# Substitutions on a two-helix face against a MerR-type HTH domain

## The surface and the binder that covers it

The target is a protein from Bacillota containing a MerR-type helix-turn-helix domain, a fold best known from DNA-binding transcription regulators. The binder is a 91-residue minibinder. Structures and outcomes alike are computed, with each binding effect inferred from a modelled complex and none measured at the bench.

Target sequence: MTIKEVSKKYGISTDTLRYYERIGLFPRIKRTASGIRNFDEEACEWIVFIKCMRDCDIQIAPLTQYVALSFEKGTERQRLDILKEQRARLVRQRDELDATLERLNKKVQHYEDVLNAQG

Starting design: GGGKPFTEAQRQEAFYILDKFMDNVDLKFSPEEAAAAKEILRKLRAHIKNNPGISDDESDAFLDATRGMPPDLQDAVGDVILKALPVLRAQ

Here is the predicted structure of the unmutated complex.
Amino acid sequence: MTIKEVSKKYGISTDTLRYYERIGLFPRIKRTASGIRNFDEEACEWIVFIKCMRDCDIQIAPLTQYVALSFEKGTERQRLDILKEQRARLVRQRDELDATLERLNKKVQHYEDVLNAQG
Amino acid sequence: GGGKPFTEAQRQEAFYILDKFMDNVDLKFSPEEAAAAKEILRKLRAHIKNNPGISDDESDAFLDATRGMPPDLQDAVGDVILKALPVLRAQ
């Protein structure tokens, strides 16, 4: 697939795809004889994974480390530890969001009470 | 892409994204880090103001300028640039 086809299919800008390749979030993308990026099935699987992780606000630095380790034998523990740390970060973000929602719900309840007292 | 001129609506939406980040960057980053972020983002803002478009090579250069930053700053500045660029390329 071309970069434009990948961009349309997965909803990732071509600016994002070029940047992520340059900083090592993707494995090296093969080129055609004319120098055009050719995203094969493996590349597309990486793109889906990285998009999912970035959409979850997982940081670039741990993801680049994870990608590099995926090409070394015997790194399963190290890769697991990276994912566990990122999972823990996401749990903290969820808990923070839940706390924010609780505060908003109290404000909503306040105005519902005010309006019911007026009715 | 780069063939259609920016509309004023596209410019203003991109400016909002960039200006909001620059107004808040000091809350999370040191003065030195905030100054480095603002330098790149002001240059991008000036490009958007003064030019009818932005090429792939130009947008790549702005993003590549973030690569010498500390990792957390690079993430933040890269992400705000990547949020602004699709606005400019819409339609």
């Amino acid at each position: 697939m071309t970069i434009k086809e990948v961009s349309k299919k997965y909803g990732i800008s071509t600016d994002t795809l070029r940047y992520y390749e340059r900083i090592g979030l993707f494995p090296r993308i093969k080129r055609t004889a004319s120098g055009i990026r050719n995203f094969d099935e493996e590349a597309c699987e990486w793109i889906v994974f990285i998009k999912c992780m970035r959409d979850c606000d997982i940081q670039i630095a741990p993801l680049t480390q994870y990608v590099a380790l995926s090409f070394e034998k015997g790194t399963e523990r190290q890769r697991l530890d990276i994912l566990k740390e990122q999972r823990a970060r996401l749990v903290r973000q969820r808990d923070e969001l839940d706390a924010t929602l609780e505060r908003l719900n109290k404000k909503v309840q306040h105005y519902e009470d005010v309006l019911n007292a007026q009715g | 892409g780069g063939g259609k001129p920016f509309t004023e609506a596209q410019r203003q939406e991109a400016f909002y994204i960039l200006d909001k980040f620059m107004d808040n960057v000091d809350l999370k980053f040191s003065p030195e880090e905030a100054a480095a972020a603002k330098e790149i983002l002001r240059k991008l803002r000036a490009h958007i103001k003064n030019n009818p478009g932005i090429s792939d090579d130009e947008s790549d250069a702005f993003l590549d300028a973030t690569r010498g930053m500390p990792p957390d700053l690079q993430d933040a500045v890269g992400d705000v640039i990547l949020k602004a660029l699709p606005v400019l390329r819409a339609q």

The binder covers a mostly helical surface. One target helix presents Asp15, Thr16, Arg18, Tyr19, Arg22 and Ile23, a strip that mixes one acid, two nearby bases and an aromatic ring. Beside it lie the target's Arg54, Gln59, Ile60 and Ala61.

The starting design meets this surface with its third and fourth helices. On helix 3, binder Asp56, Asp60 and Asp64 pair with target Arg18 and Arg22, while Leu63 rests against Tyr19. On helix 4, binder Leu82 and Leu85 supply nonpolar contact around Asp15, Arg89 pairs with Asp15, and Asp79 pairs with Arg54. Each trial below is compared with the working design, the best sequence so far.

## Trial 1: T66A and R89A

Once T66A and R89A are in the sequence, predicted affinity is lower than in the working design, which stays as it was. At the end of helix 3, Thr66 hydrogen-bonds to target Tyr19; Ala66 makes no lasting contact. On helix 4, Arg89 forms a salt bridge with target Asp15, and Ala89 cannot. The lost charge pairing probably contributes, though the two substitutions are not separated.

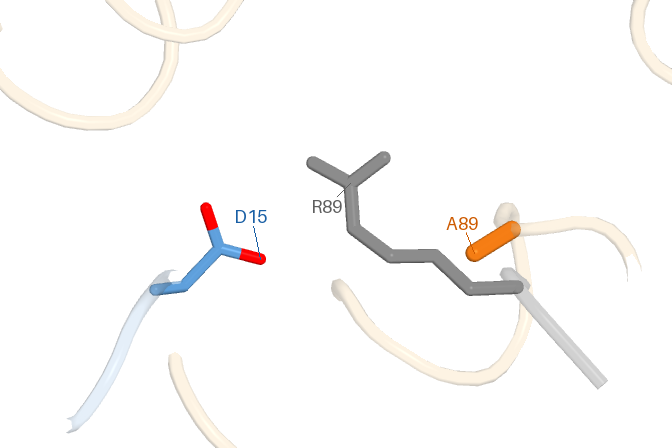
Close-up of R89A, with the old side chain in gray, the new one in orange and target Asp15 in blue. These views use one predicted model apiece and draw its polar contacts as dashes; the text counts only contacts that most of the models share.

## Trial 2: L63Y, D79G and L85F

As for L63Y, D79G and L85F, the binder ends up binding far worse by prediction, and the working design is kept. Leu63 lies against target Tyr19, Asp79 pairs with Arg54, and Leu85 touches Asp15. The model offers no dependable placement for the variant, so its new contacts cannot be read. Gly79 has no charge to offer Arg54, which may be part of the loss.

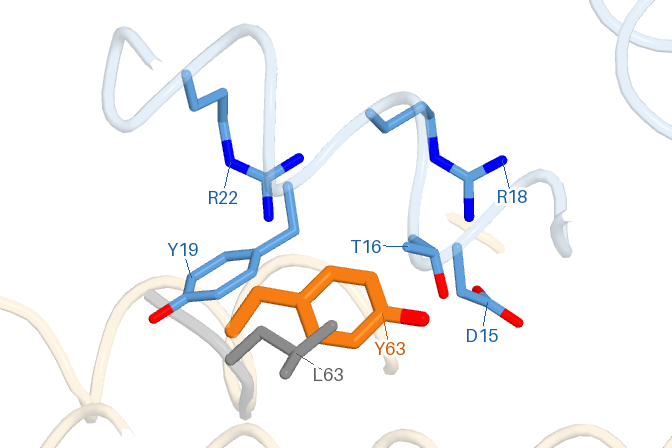
Close-up of L63Y, laid onto the earlier design's pose, near target Asp15, Thr16, Arg18, Tyr19 and Arg22.

## Trial 3: D60E and L85K

Predicted outcome for D60E and L85K: a large loss of affinity against the working design, which is retained. Asp60, in the middle of the helix 3 contact, pairs with target Arg18 and Arg22; glutamate keeps the charge but is longer. Leu85 on helix 4 gives way to a charged lysine near target Asp15. The modelled interface is too uncertain to show which change matters, and the contacts do not explain the size of the loss.

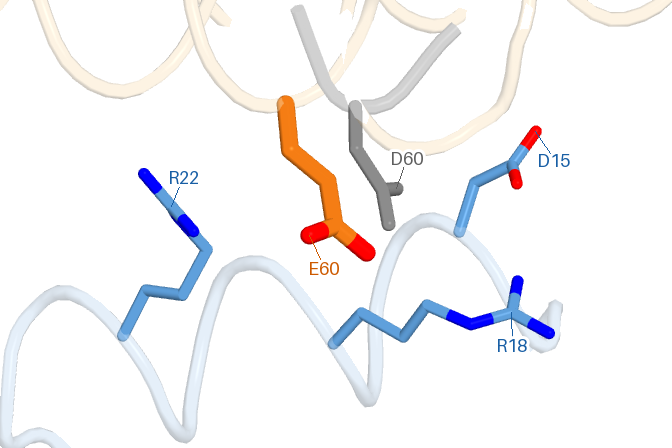
Close-up of D60E with target Asp15, Arg18 and Arg22.

## Trial 4: D60G, Q74Y and D75N

Once D60G, Q74Y and D75N are in the sequence, predicted affinity is far lower, and the working design does not change. Asp60 holds salt bridges to target Arg18 and Arg22. On helix 4, Gln74 hydrogen-bonds to Tyr19, and Asp75 to the backbone of Ile60. The variant's own contacts are not reliably modelled. Removing the negative charge at 60, opposite two arginines, is a plausible cause, but three changes arrive together.

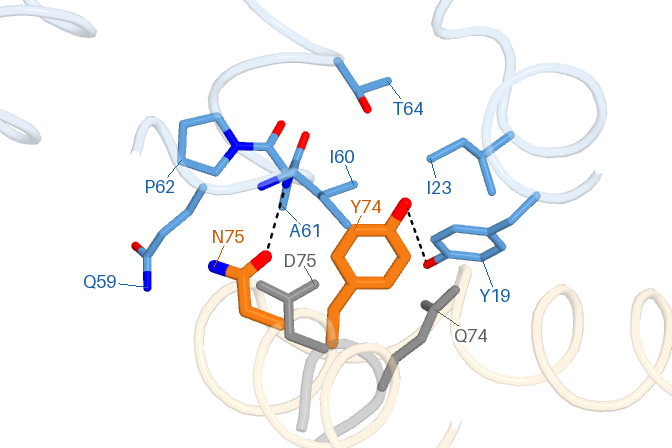
Close-up of D75N and Q74Y with target Tyr19, Ile23, Gln59, Ile60, Ala61, Pro62 and Thr64.

## Trial 5: L85M and P86Q

As for L85M and P86Q, the binder is predicted to end up binding about as well as before, so the working design stands. Near the end of helix 4, Met85 keeps the contact that Leu85 makes with target Asp15. Pro86 only grazes target Ser13, and Gln86 loses even that. Methionine is also nonpolar and similar in size to leucine, which may be why little changes.

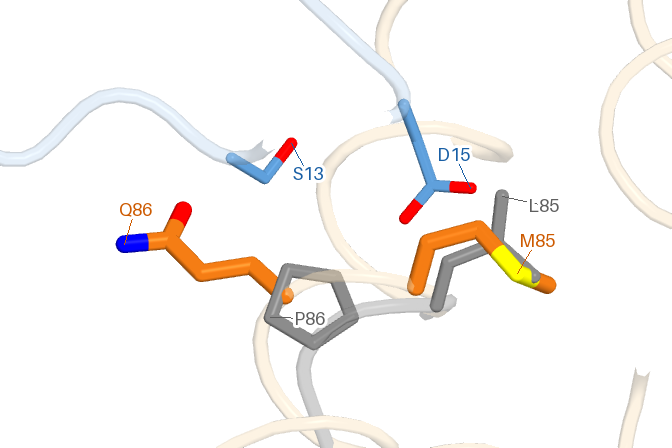
Close-up of L85M and P86Q with target Ser13 and Asp15.

## Trial 6: R67L and D79E

Predicted outcome for R67L and D79E: a gain of affinity, and both substitutions are carried forward into a new working design. Arg67, in the loop after helix 3, touches target Ile23 but sits near the like charge of Arg22. Leu67 makes only light contact with Tyr19 and Ile23. On helix 4, Glu79 keeps the salt bridge to Arg54. Relief of the repulsion at 67 may explain the gain, although D79E could also contribute.

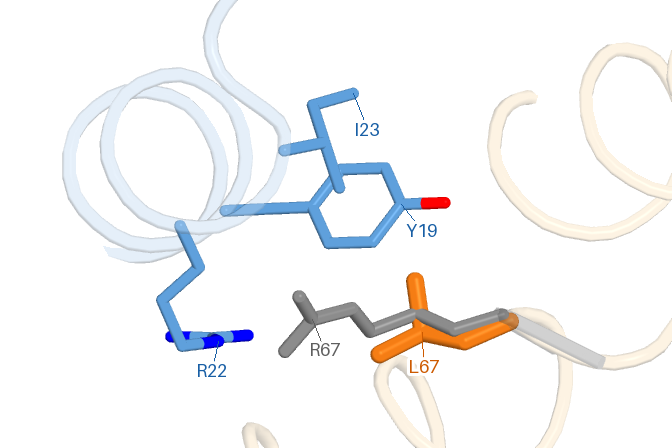
Close-up of R67L with target Tyr19, Arg22 and Ile23.

## Trial 7: D56Q, G78R and R89E

Once D56Q, G78R and R89E are in the sequence, predicted affinity is far lower than in the working design, which is kept. Asp56, early in the helix 3 contact, pairs with target Arg18; Gly78 on helix 4 lies close to Tyr19; Arg89 pairs with Asp15. No trustworthy arrangement emerges for the variant. Glutamate at 89 would set a negative charge near the target's own acid, a likely penalty among three untested separately.

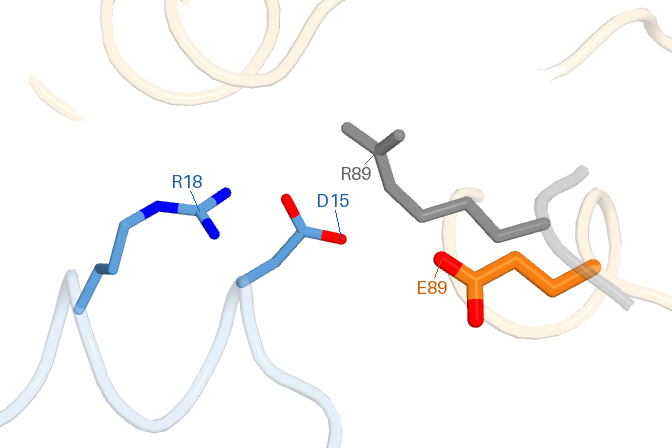
Close-up of R89E, laid onto the earlier design's pose, with target Asp15 and Arg18.

## Trial 8: L82I and L85K

As for L82I and L85K, the binder ends up binding far worse by prediction, leaving the working design in place. Leu82 on helix 4 touches target Asp15, Thr16 and Tyr19, whereas Ile82 touches only Thr16. Lys85 gains a salt bridge with Asp15 but lies near the like charge of Arg18. Elsewhere, Asp75 loses its bond to the backbone of Ile60 and Glu79 its salt bridge to Arg54. These losses probably outweigh the new charge pair.

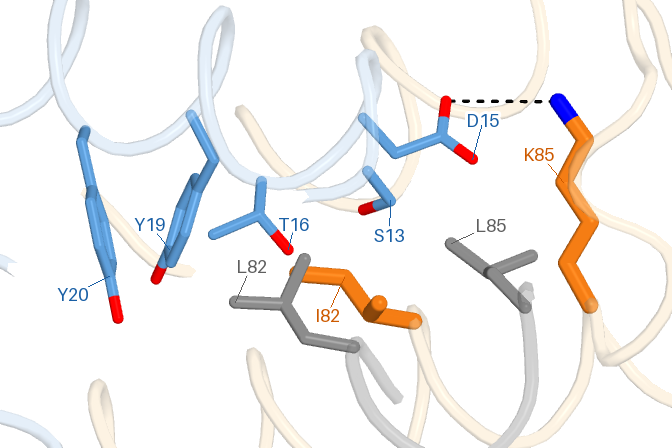
Close-up of L82I and L85K with target Ser13, Asp15, Thr16, Tyr19 and Tyr20.

## Trial 9: D60N, L63K and D64E

Predicted outcome for D60N, L63K and D64E: a large loss of affinity, with no change to the working design. All three positions lie on helix 3. Asp60 pairs with target Arg18 and Arg22, Leu63 rests on Tyr19, and Asp64 pairs with Arg22. The variant's interface cannot be modelled with assurance. Asn60 lacks the charge that answers the arginines, a probable but unisolated contribution.

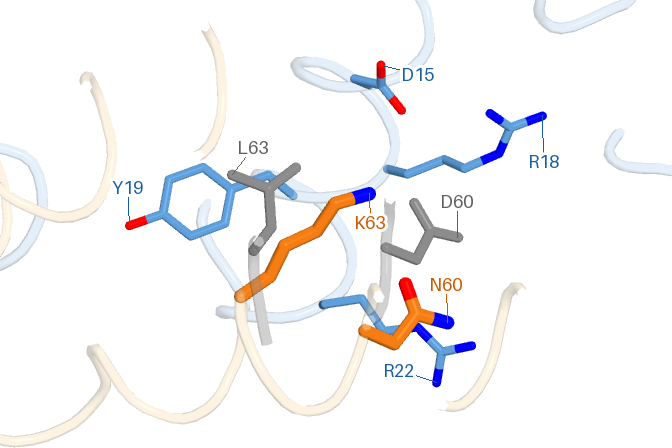
Close-up of L63K and D60N with target Asp15, Arg18, Tyr19 and Arg22.

## Trial 10: D64Y and L67F

Once D64Y and L67F are in the sequence, predicted affinity is lower, and the working design remains. Tyr64 replaces Asp64's salt bridge to target Arg22 with contact against Tyr19 and Arg22. In the following loop, Phe67 touches Tyr19, Arg22 and Ile23 more fully than Leu67 does. Asp60 also loses its hold on Arg22. The added aromatic contact apparently does not repay the lost charge pairing.

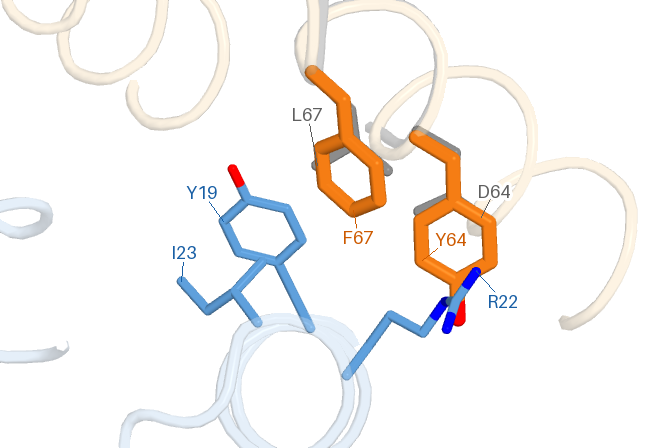
Close-up of D64Y and L67F with target Tyr19, Arg22 and Ile23.

## Trial 11: L67F, E79D and L82G

As for L67F, E79D and L82G, the binder ends up binding far worse by prediction, and the working design persists. Phe67 gains contact with target Tyr19 and Ile23. On helix 4, Asp79 no longer holds Arg54, and Gly82 retains only a faint touch on Thr16 where Leu82 meets Asp15, Thr16 and Tyr19. Loss of the leucine side chain is a likely factor, though not an isolated one.

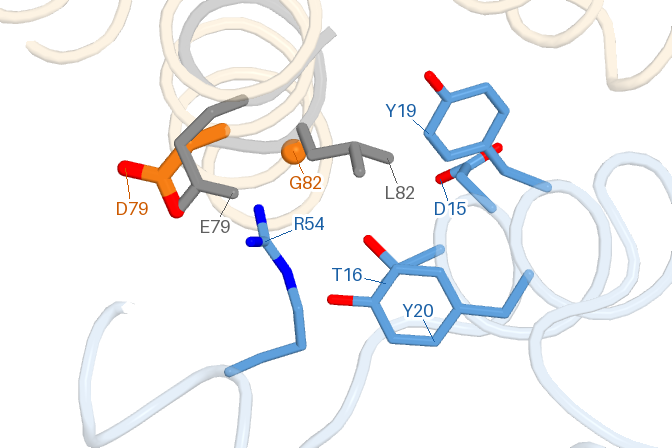
Close-up of L82G and E79D with target Asp15, Thr16, Tyr19, Tyr20 and Arg54.

## Trial 12: D64K and D75S

Predicted outcome for D64K and D75S: a large loss of affinity, so the working design is unchanged. Asp64 on helix 3 pairs with target Arg22. Asp75 on helix 4, in the current working design, pairs with Arg54 and bonds to the backbone of Ile60. The variant's placement is too doubtful to interpret. Lys64 would bring a positive charge towards Arg22, a plausible source of repulsion, while Ser75 gives up a charge of its own.

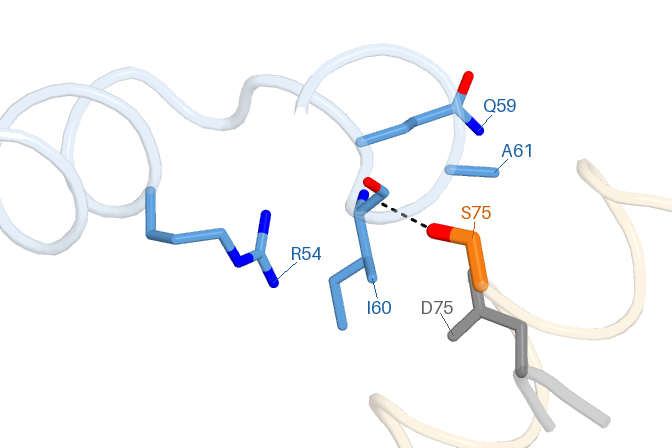
Close-up of D75S with target Arg54, Gln59, Ile60 and Ala61.

## Trial 13: L82I and R89S

Once L82I and R89S are in the sequence, predicted affinity is lower, and the working design is not replaced. On helix 4, Ile82 keeps contact with target Thr16 and Tyr19 but drops Asp15. Ser89 has no lasting contact, so the salt bridge from Arg89 to Asp15 disappears. That missing charge pair probably matters, with L82I a possible second cause.

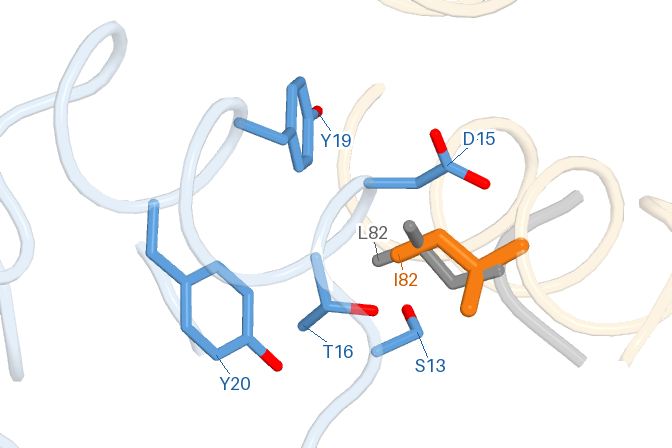
Close-up of L82I with target Ser13, Asp15, Thr16, Tyr19 and Tyr20.

## Trial 14: D60N and R89M

As for D60N and R89M, the binder ends up binding far worse by prediction, and the working design is held. Asp60 on helix 3 pairs with target Arg18 and Arg22; Arg89 on helix 4 pairs with Asp15. Both replacements are uncharged, and the model finds no secure interface for them. Losing charge on both helices is a reasonable explanation, without showing which loss costs more.

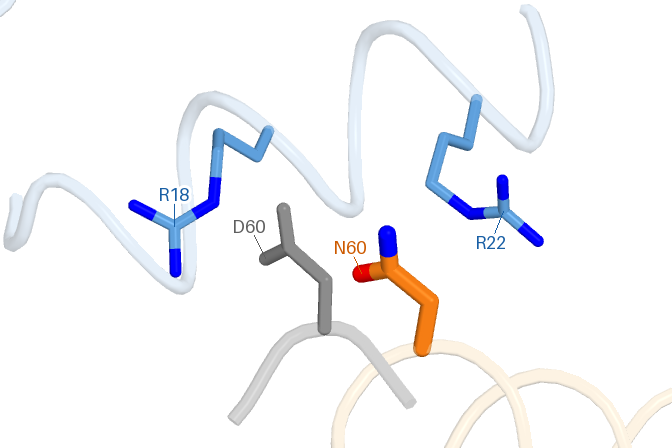
Close-up of D60N with target Arg18 and Arg22.

## Trial 15: L63V, D64E and L85F

Predicted outcome for L63V, D64E and L85F: a large loss of affinity, and the working design continues. Yet Val63 still touches target Tyr19, Glu64 still pairs with Arg22, and Phe85 still meets Asp15. Ser59 even gains a hydrogen bond to Arg18. Glu79 loses its salt bridge to Arg54, but the contacts as a whole do not account for so large a drop.

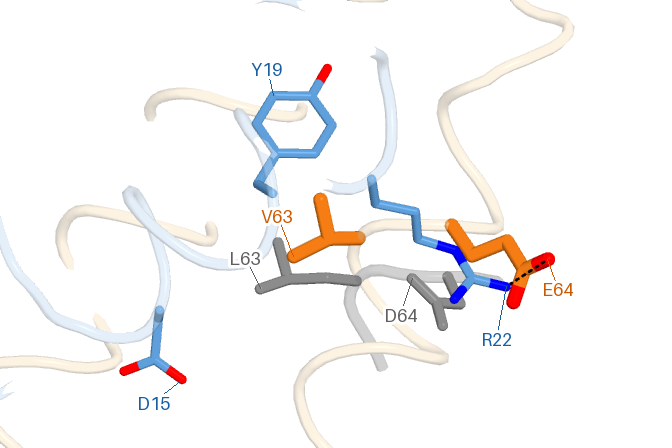
Close-up of D64E and L63V with target Asp15, Tyr19 and Arg22.

## Trial 16: D56E and L82D

Once D56E and L82D are in the sequence, predicted affinity is far lower, and the working design stays. Glu56 on helix 3 preserves the salt bridge to target Arg18. On helix 4, Asp82 hydrogen-bonds to Ser13 and Thr16 but abandons Leu82's contact with Asp15 and Tyr19. Glu79 also releases Arg54. A negative charge at 82, near the target's Asp15, is a likely disadvantage.

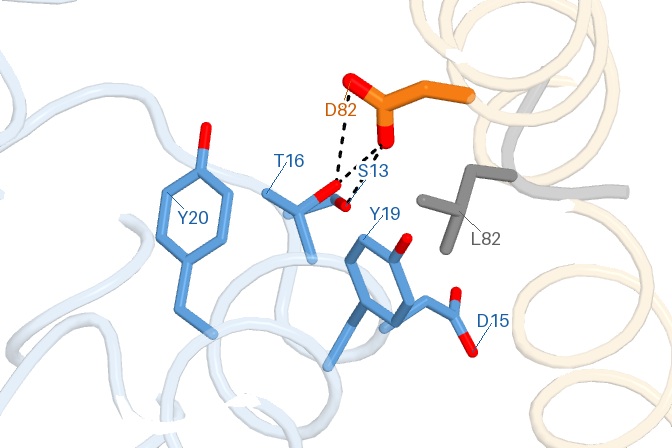
Close-up of L82D with target Ser13, Asp15, Thr16, Tyr19 and Tyr20.

## Trial 17: S59N and R89P

As for S59N and R89P, the binder ends up binding far worse by prediction, and the working design is untouched. Ser59 on helix 3 hydrogen-bonds to target Asp15, the same residue that Arg89 on helix 4 meets with a salt bridge. The variant's contacts are not resolved with any certainty. Pro89 carries no charge for Asp15, which may explain part of the loss; the share due to Asn59 is unknown.

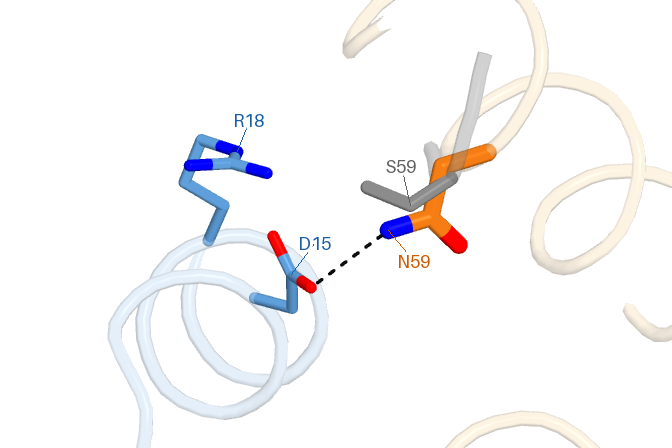
Close-up of S59N with target Asp15 and Arg18.

## Trial 18: D75E and G78A

Predicted outcome for D75E and G78A: a gain of affinity, and both substitutions enter a new working design. On helix 4, Glu75 keeps the salt bridge to target Arg54 and the bond to the backbone of Ile60, and adds contact with Gln59. Ala78 rests more firmly on Tyr19 than Gly78 does. Asp60 loses its pairing with Arg22, so the gain is not free of cost. The larger side chains at 75 and 78 probably help, jointly or singly.

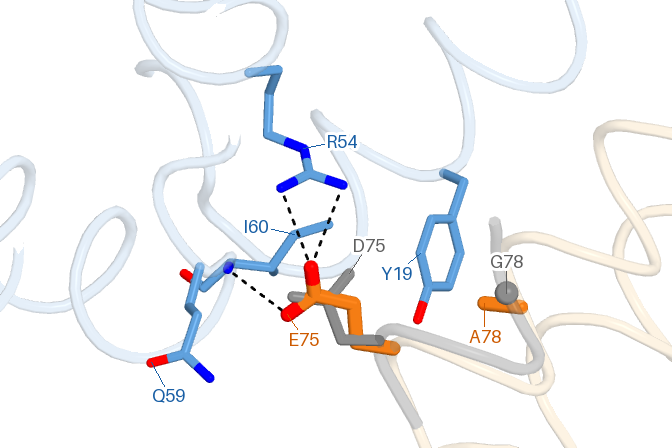
Close-up of D75E and G78A with target Tyr19, Arg54, Gln59 and Ile60.

## Trial 19: Q10N, T66I and P86E

Once Q10N, T66I and P86E are in the sequence, predicted affinity is higher, and all three are carried into the working design. Ile66, at the end of helix 3, exchanges Thr66's hydrogen bond to target Tyr19 for a slight touch. Position 10 on helix 1 and position 86 on helix 4 have no lasting target contact before or after. The contacts therefore do not explain the gain.

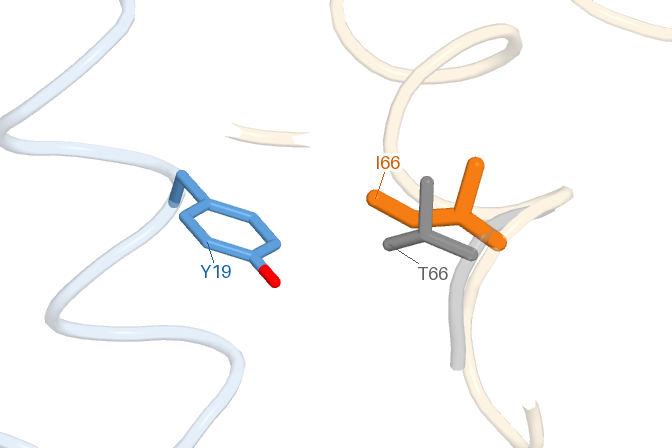
Close-up of T66I with target Tyr19.

## The final design

The design that emerges from Trial 19 is the best overall, with a predicted affinity far above that of the starting design. It carries Q10N, T66I, R67L, D75E, G78A, D79E and P86E. Its modelled interface is confident: binder Asp56 and Asp60 pair with target Arg18, Asp64 with Arg22, Glu75 with Arg54, and Arg89 with Asp15.

Final design: GGGKPFTEANRQEAFYILDKFMDNVDLKFSPEEAAAAKEILRKLRAHIKNNPGISDDESDAFLDAILGMPPDLQEAVAEVILKALEVLRAQ

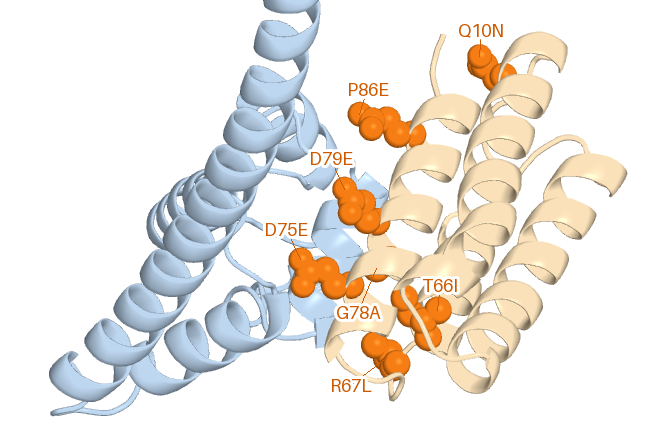
The whole final complex, with the target in pale blue, the binder in pale orange and the side chains that differ from the start as orange spheres.

## What this target wants from a binder

The predictions favor a binder that answers each charge on the target with its opposite. On helix 3, aspartates at 56, 60 and 64 face target Arg18 and Arg22. Every replacement tried at these positions falls in a losing combination, including glutamate at each, so keeping the charge may not suffice. Arg89 is the counterpart for target Asp15: alanine, glutamate, serine, methionine and proline all accompany predicted losses, always beside other changes.

Around target Tyr19 and Asp15, the predictions favor nonpolar side chains of the right size. Leu82 has the most consistent support, since isoleucine, glycine and aspartate all appear in weaker variants. Leu63 is best left alone on present evidence. Position 85 accepts methionine with little predicted change, whereas phenylalanine and lysine occur only in losing combinations. Alanine at 78 belongs to an improved pair, and arginine there to a poor trio.

Near target Arg54 and Ile60, glutamate at 75 looks favorable, while asparagine and serine belong to losing sets. Glutamate at 79 arrives with a gain, but its separate value is unproven. In the loop, leucine at 67 looks preferable to arginine, which lies near target Arg22; phenylalanine adds contact without a predicted benefit in either combination tried. Ser59 and Gln74 offer useful polar contacts, each challenged only once and in company.

The main things to avoid are like charges facing each other, uncharged replacements within the salt bridges, and trimmed or polar side chains at 82. Contact alone is an incomplete guide: some variants keep most of theirs and still fall, and the last gain comes without a visible cause at the interface.